Biochemist: The target is a bacterial C_GCAxxG_C_C family protein: MEDRIQKAVELFKSGYNCSQSVVAAFADMYGFTQEQAVRMSASFGGGIGRMRETCGAACGLFLIAGLETGATEATDREGKAANYAVVQELAAEFKKRNGSLICGELLGLKKKEPISTVPEERNTQYYSKRPCAKMVEEAARIWVEYLEKHPK

The starting minibinder is: GMTEREAAELIEREILEAAGEDDNPPELFEEYEDLHFFELMEEGFSPREAARILAEALRRIKASQ

Modelled complex:
Amino acid sequence: MEDRIQKAVELFKSGYNCSQSVVAAFADMYGFTQEQAVRMSASFGGGIGRMRETCGAACGLFLIAGLETGATEATDREGKAANYAVVQELAAEFKKRNGSLICGELLGLKKKEPISTVPEERNTQYYSKRPCAKMVEEAARIWVEYLEKHPK
Amino acid sequence: GMTEREAAELIEREILEAAGEDDNPPELFEEYEDLHFFELMEEGFSPREAARILAEALRRIKASQ
Repeated sequence: MEDRIQKAVELFKSGYNCSQSVVAAFADMYGFTQEQAVRMSASFGGGIGRMRETCGAACGLFLIAGLETGATEATDREGKAANYAVVQELAAEFKKRNGSLICGELLGLKKKEPISTVPEERNTQYYSKRPCAKMVEEAARIWVEYLEKHPK
Repeated sequence: GMTEREAAELIEREILEAAGEDDNPPELFEEYEDLHFFELMEEGFSPREAARILAEALRRIKASQ
């Protein structure tokens, strides 16, 4: 399963967004091709289409949780509640490790800053943090750990 | 205000200056692409203009390799 975590990071470094990277790393376990995986997850990058909302890596994690535990019958209220409980568990762990679910908070966008006024503290150390790759890695790791705790 | 070319050149310069010997500048660009997109929107560029600027910045970065 460590190979899945590495695959997610490699997909991100090759140019896929955070959501695509996380979903595509696990998609074949659920019968999806990489093309299908990246198409279904594409819109969630940049905090949902670059709206600064929920982190794409977290969204990818939640998409996978739906593939594993999602209720498929419209009237299955117990299944819906169970899936939501899984999502809440994953979200709590993601927040614990990364500090937030929100794209802007994770990227350090606490203030709206025009590119012409790039903050003075921005330097080599800032760019070495690699927050997106870290979030992709942690999302994939959280899912691997979930599967280990919930064997079939 | 800032032109699209000036914005692309700024992003190219920031990425190339930040990249160490072990870094892949296109990878570093992609890591921070969304951050730069948000900062371009704050500068007043439309989403389409910002996307165009980012595409140009990446092209310049790759050409410098």

Structural biologist: All structures and binding effects here are computed predictions, not measurements.

Biochemist: Binder Ala18, in helix 1, rests against target Tyr127. How would you characterise the outcome of A18M?

Structural biologist: Impaired binding is predicted, so alanine stays. The variant has no reliable placement on the target, perhaps because methionine needs more room than this contact allows.

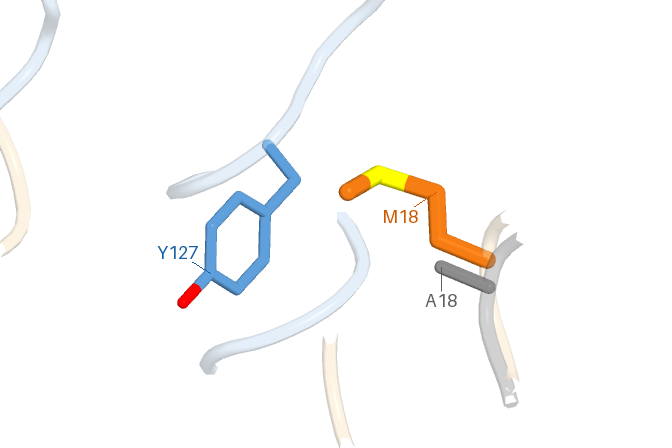
A18M is shown beside target Tyr127, with the old side chain gray, the new one orange and the target blue. Here and below, any dashes link polar atoms that lie close in one sampled model; a bond that most other predictions lack is treated as absent in the text.

Biochemist: Binder Glu30, in helix 2, only grazes target Phe12 and Gly15. What does E30F do to binding?

Structural biologist: It greatly strengthens predicted binding and is carried forward. Phe30 lies against target Lys13, Ser14 and Gly15, probably covering surface that glutamate leaves exposed. Binder Glu31 also trades target Pro131 and Cys132 for Phe12, Lys13 and a salt bridge to Arg130.

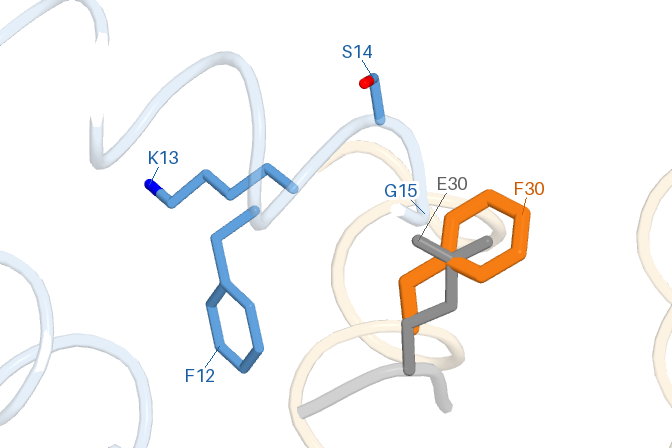
E30F is shown with target Phe12, Lys13, Ser14 and Gly15.

Biochemist: Binder Glu14, in helix 1, touches target Val118, Asn123 and Tyr127, hydrogen-bonding to the last. Is E14I worth pursuing?

Structural biologist: No, it is predicted to bind worse. Ile14 touches only Tyr127 and cannot make the hydrogen bond, suggesting that a polar side chain fits better.

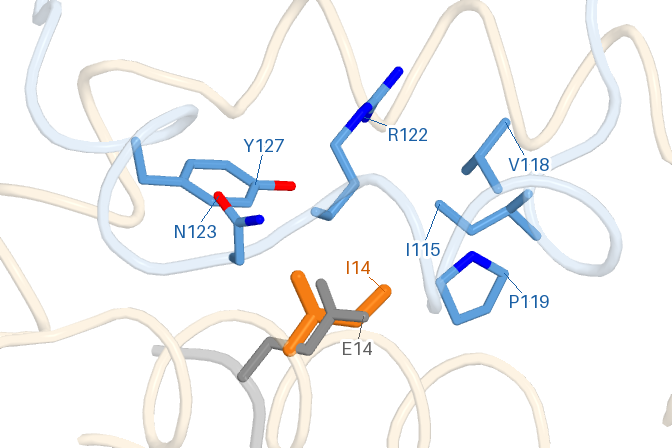
E14I is shown with target Val118, Asn123 and Tyr127.

Biochemist: Binder Glu39, in helix 2, salt-bridges target Arg122, hydrogen-bonds to Tyr126 and pairs backbones with Ile115. Would E39M raise or lower binding relative to the best design so far?

Structural biologist: Neither, by prediction, so glutamate stays. Met39 keeps the backbone bond and lies against target Glu113, Ile115 and Tyr126, which may offset the lost polar interactions.

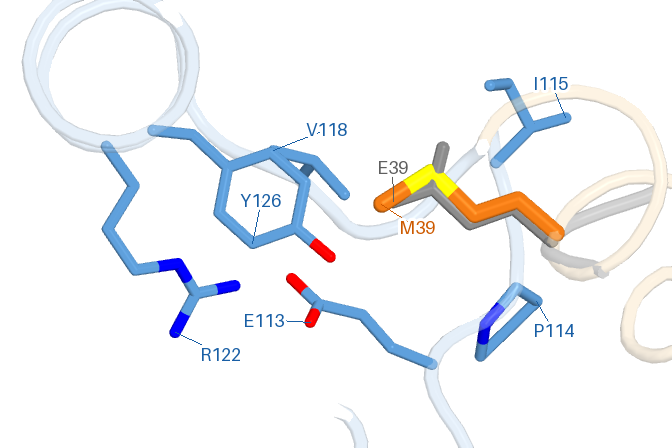
E39M is shown with target Glu113, Ile115, Arg122 and Tyr126.

Biochemist: Binder Tyr32, in helix 2, nestles against target Tyr126, Tyr127, Arg130 and Pro131, hydrogen-bonding to the backbone of the first three. After Y32R, how well does the design bind?

Structural biologist: Far less well, the prediction says, and no dependable bound arrangement emerges. Flexible, charged arginine probably cannot replace a ring that both fills the site and positions a hydroxyl.

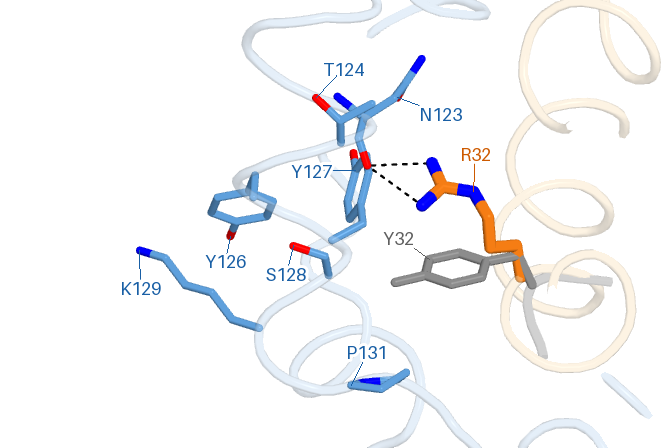
Y32R is shown with target Tyr126, Tyr127 and Pro131.

Biochemist: Back at binder Glu14, beside target Val118, Asn123 and Tyr127, how would you characterise E14Q?

Structural biologist: Predicted binding is essentially unchanged, so Glu14 stays. Glutamine keeps the Asn123 contact and the Tyr127 hydrogen bond. Set beside isoleucine, this suggests that polarity matters more than charge.

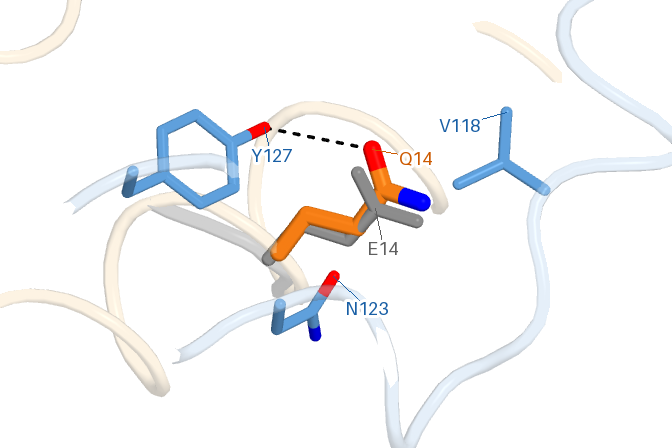
E14Q is shown with target Val118, Asn123 and Tyr127.

Biochemist: Binder Glu43, in helix 2, touches target Pro114 and Ile115 and hydrogen-bonds to Ser116. What does E43A do?

Structural biologist: Nothing notable; modelled binding holds steady, and the mutation is not kept. Ala43 makes no lasting contact, so glutamate's interactions apparently add little, perhaps only repaying the cost of shedding water.

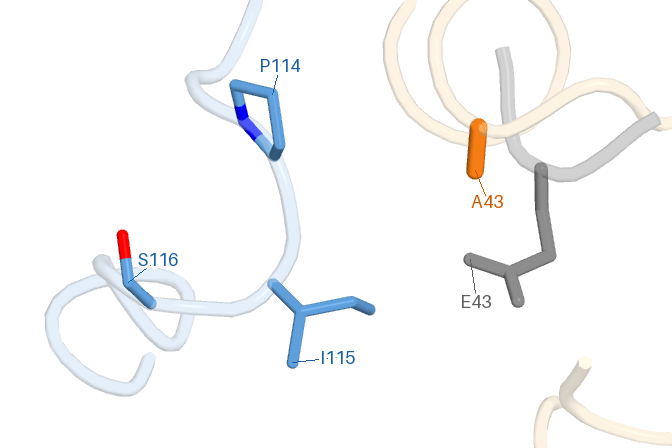
E43A is shown with target Pro114, Ile115 and Ser116.

Biochemist: Binder Tyr32 holds the target backbone at Tyr126, Tyr127 and Arg130. Is Y32E worth pursuing?

Structural biologist: No, predicted binding is far worse, and the binder's position becomes uncertain. Glutamate removes the ring and cannot donate a hydrogen bond to backbone carbonyls, which may explain the loss.

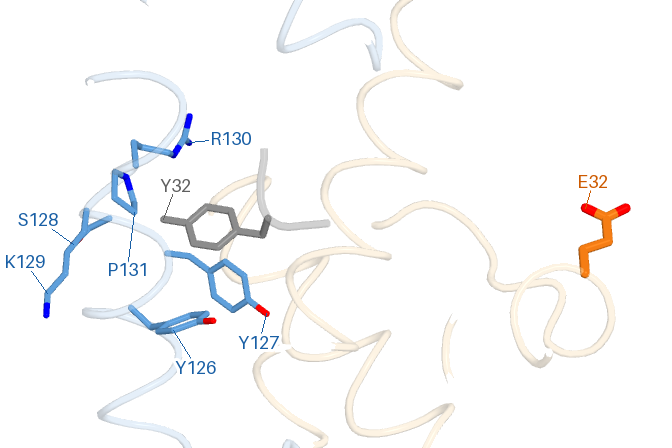
Y32E is overlaid on the earlier design's pose, with target Tyr126 through Pro131.

Biochemist: At that same tyrosine, would Y32V raise or lower binding?

Structural biologist: It is expected to lower it. Val32 still touches target Tyr126 and Tyr127, but loses Arg130, Pro131 and the hydrogen bonds. A small hydrophobic group seems to do only part of tyrosine's job.

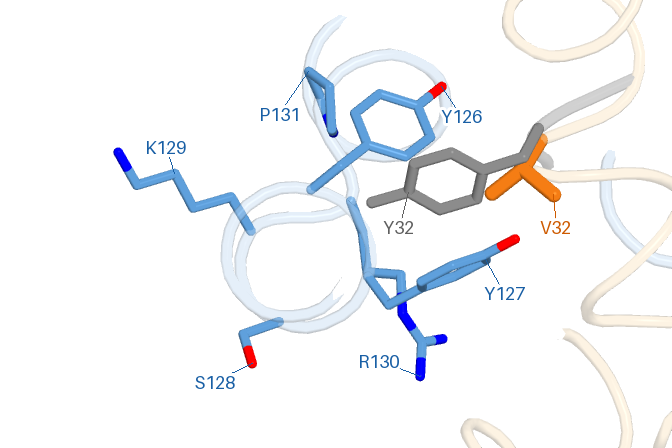
Y32V is shown with target Tyr126 through Pro131.

Biochemist: Binder Phe37, in helix 2, leans on target Arg50. How well does the design bind after F37D?

Structural biologist: Far less well, by prediction, with no trustworthy model of the complex. Although aspartate could pair with arginine, this spot seems to need a broad face against the Arg50 side chain.

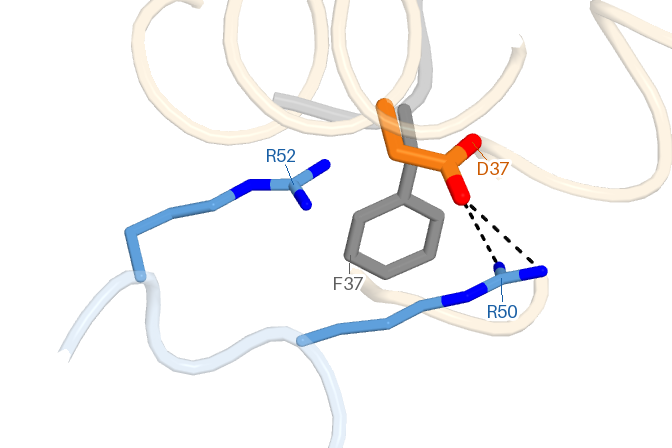
F37D is shown with target Arg50 and Arg52.

Biochemist: Binder Asp23, in a loop, salt-bridges target Arg130. Binder Glu42, in helix 2, salt-bridges target Arg52 and touches Lys112, Glu113 and Pro114. How would you characterise D23E+E42D?

Structural biologist: Improved binding is predicted, and both mutations are carried forward. Both salt bridges persist, Asp42 gives up its other contacts, and the backbone of binder Phe38 gains a hydrogen bond to target Arg52. The new lengths may suit the charge pairs better, but neither mutation can be credited alone.

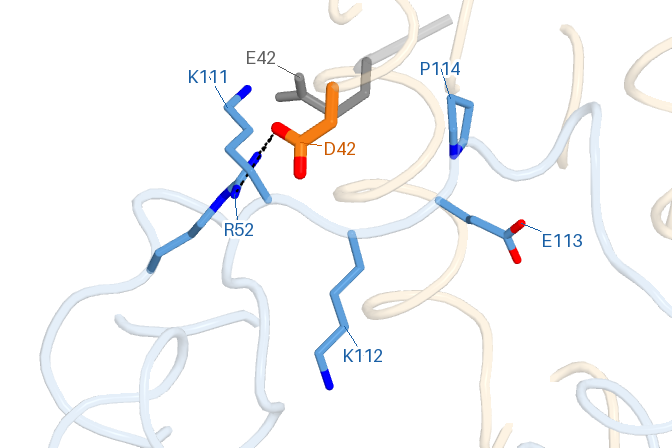
E42D is shown with target Arg52, Lys112, Glu113 and Pro114.

Biochemist: In this design, binder Tyr32 still meets target Tyr126, Tyr127, Arg130 and Pro131. What does Y32Q do?

Structural biologist: It sharply weakens predicted binding. The binder shifts, and Gln32 merely brushes target Lys129. Hydrogen-bonding ability without the ring's shape appears insufficient.

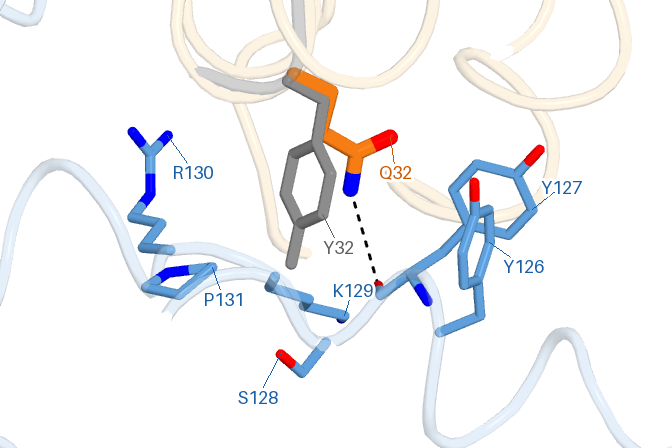
Y32Q is shown with target Tyr126 through Pro131.

Biochemist: In helix 2, binder Glu31 touches target Phe12 and Lys13 and salt-bridges Arg130. Binder Phe38 sits among target Gly46, Arg50, Arg52, Cys103, Leu107 and Leu109. Is E31Y+F38D worth pursuing?

Structural biologist: No, it is predicted to bind far worse and cannot be placed reliably. Losing the salt bridge or putting a charge in a partly hydrophobic pocket could each be responsible.

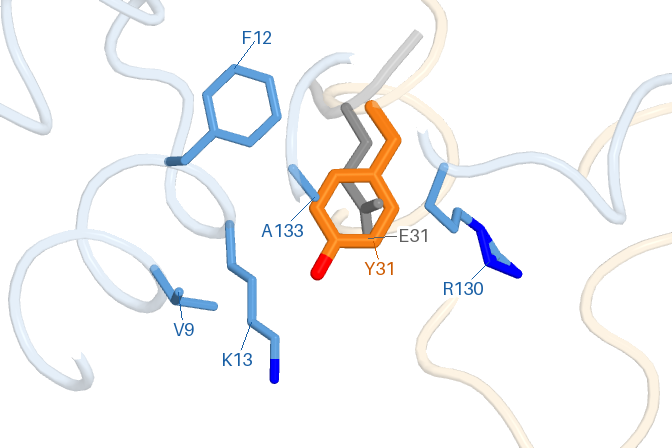
E31Y is shown with target Phe12, Lys13 and Arg130.

Biochemist: Binder Glu43 now touches target Pro114 and Ile115, hydrogen-bonding to the latter's backbone. Would E43Y raise or lower binding?

Structural biologist: It is expected to raise it, and it joins the best design so far. Tyr43 lies along target Ser116, Thr117 and Val118 and hydrogen-bonds to the Ser116 backbone. Since alanine changes little, the gain plausibly comes from the surface the ring covers. It comes despite binder Glu14 losing its hydrogen bond to target Tyr127.

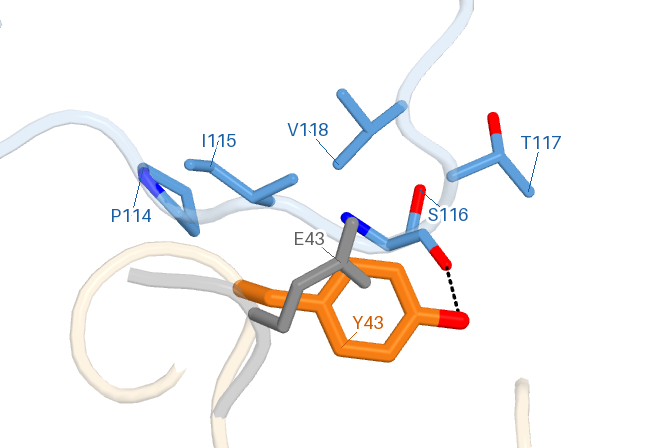
E43Y is shown with target Pro114 through Val118.

Biochemist: Binder Glu23 pairs with target Arg130, and binder Phe30 covers target Lys13, Ser14 and Gly15. After E23W+F30Y, how well does the design bind?

Structural biologist: Far less well, according to the prediction. Trp23 touches target Tyr127 and Ser128 in place of the salt bridge, while Tyr30 loses Lys13. The missing charge pair is a plausible cause, but the two effects are not separated.

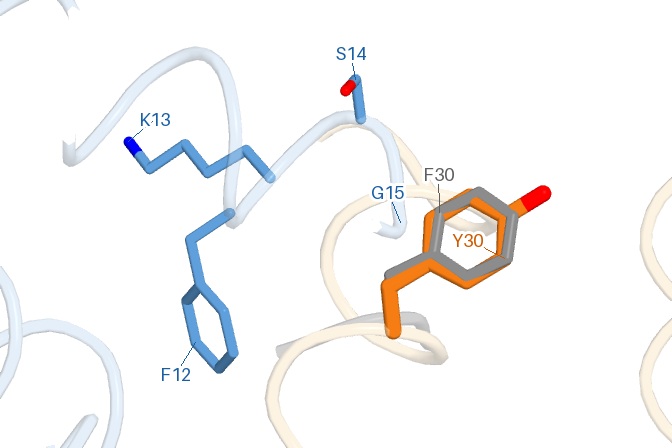
F30Y, from E23W+F30Y, is shown with target Phe12 through Gly15.

Biochemist: Binder Phe30 covers that same patch, while binder Glu39 engages target Arg122 and Tyr126. How would you characterise F30Y+E39G?

Structural biologist: Impaired binding is predicted. Tyr30 keeps phenylalanine's contacts, whereas Gly39 makes no stable ones. Unlike methionine, glycine offers no replacement packing and may loosen the helix, though the hydroxyl on Tyr30 could also contribute.

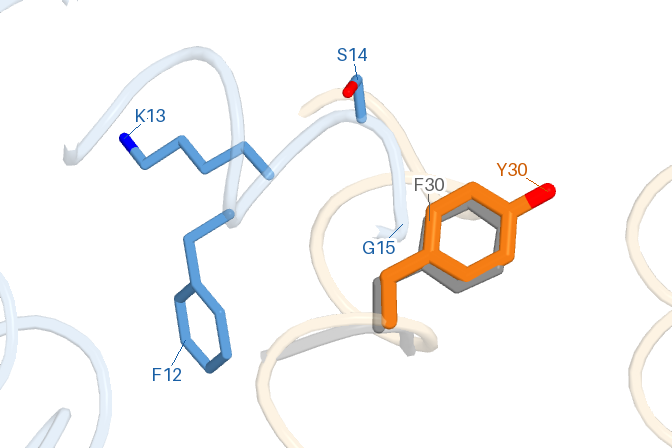
F30Y, from F30Y+E39G, is shown with target Phe12 through Gly15.

Biochemist: Binder Phe38 fills the target pocket of Gly46, Arg50, Arg52, Cys103, Leu107 and Leu109. What does F38L do?

Structural biologist: It weakens modelled binding. Leu38 retains Arg50, Arg52 and Leu109 but no longer reaches the others, suggesting that this pocket needs size as well as hydrophobicity.

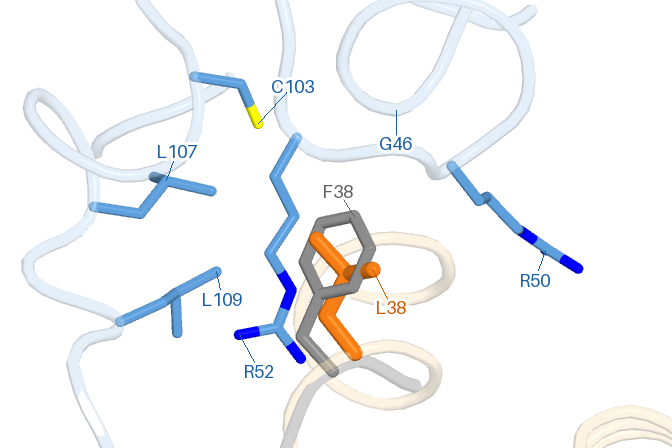
F38L is shown with target Gly46, Arg50, Arg52, Cys103, Leu107 and Leu109.

Biochemist: Binder Leu54, in helix 3, scarcely reaches target Arg50. Is L54Y worth pursuing?

Structural biologist: No, predicted binding is far worse. Tyr54 has no persistent target contact, so its own contacts don't explain this. The larger ring might disturb the binder's fold, as binder Glu31, Leu35 and His36 all lose contacts.

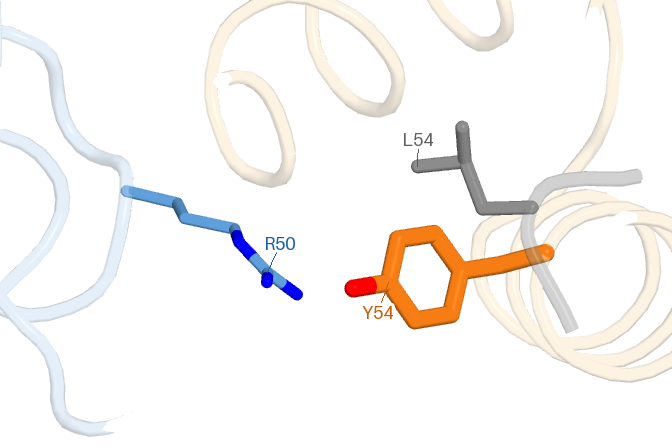
L54Y is shown with target Arg50.

Biochemist: Which design ranks best overall?

Structural biologist: The one carrying D23E+E30F+E42D+E43Y, predicted to bind far better than the start: GMTEREAAELIEREILEAAGEDENPPELFFEYEDLHFFELMDYGFSPREAARILAEALRRIKASQ

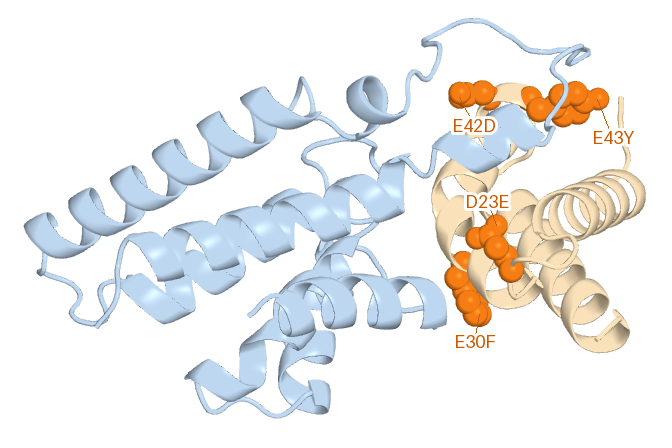
The final complex shows the target in pale blue and the binder in pale orange, with changed side chains as orange spheres.

Biochemist: What does this target want from a binder?

Structural biologist: The predictions favor aromatic side chains along the binder's helix 2. Tyr32 supplies packing and hydrogen bonds around target Tyr126 to Pro131, and every replacement tried fares worse. Binder Phe37 covers target Arg50, and binder Phe38 fills the neighbouring pocket. Phe30 and Tyr43 extend the binder's contact surface at either end.

They also favor acidic residues facing the target's arginines: binder Glu23 and Glu31 at Arg130, Glu33 and Asp34 at Arg50, and Asp42 at Arg52, although no variant isolates these pairs. Charge looks dispensable at binder position 14 if the residue stays polar, and at 39 if a long side chain remains.

They argue against replacing the binder's central rings with small or charged groups, and against adding bulk at Ala18 or Leu54.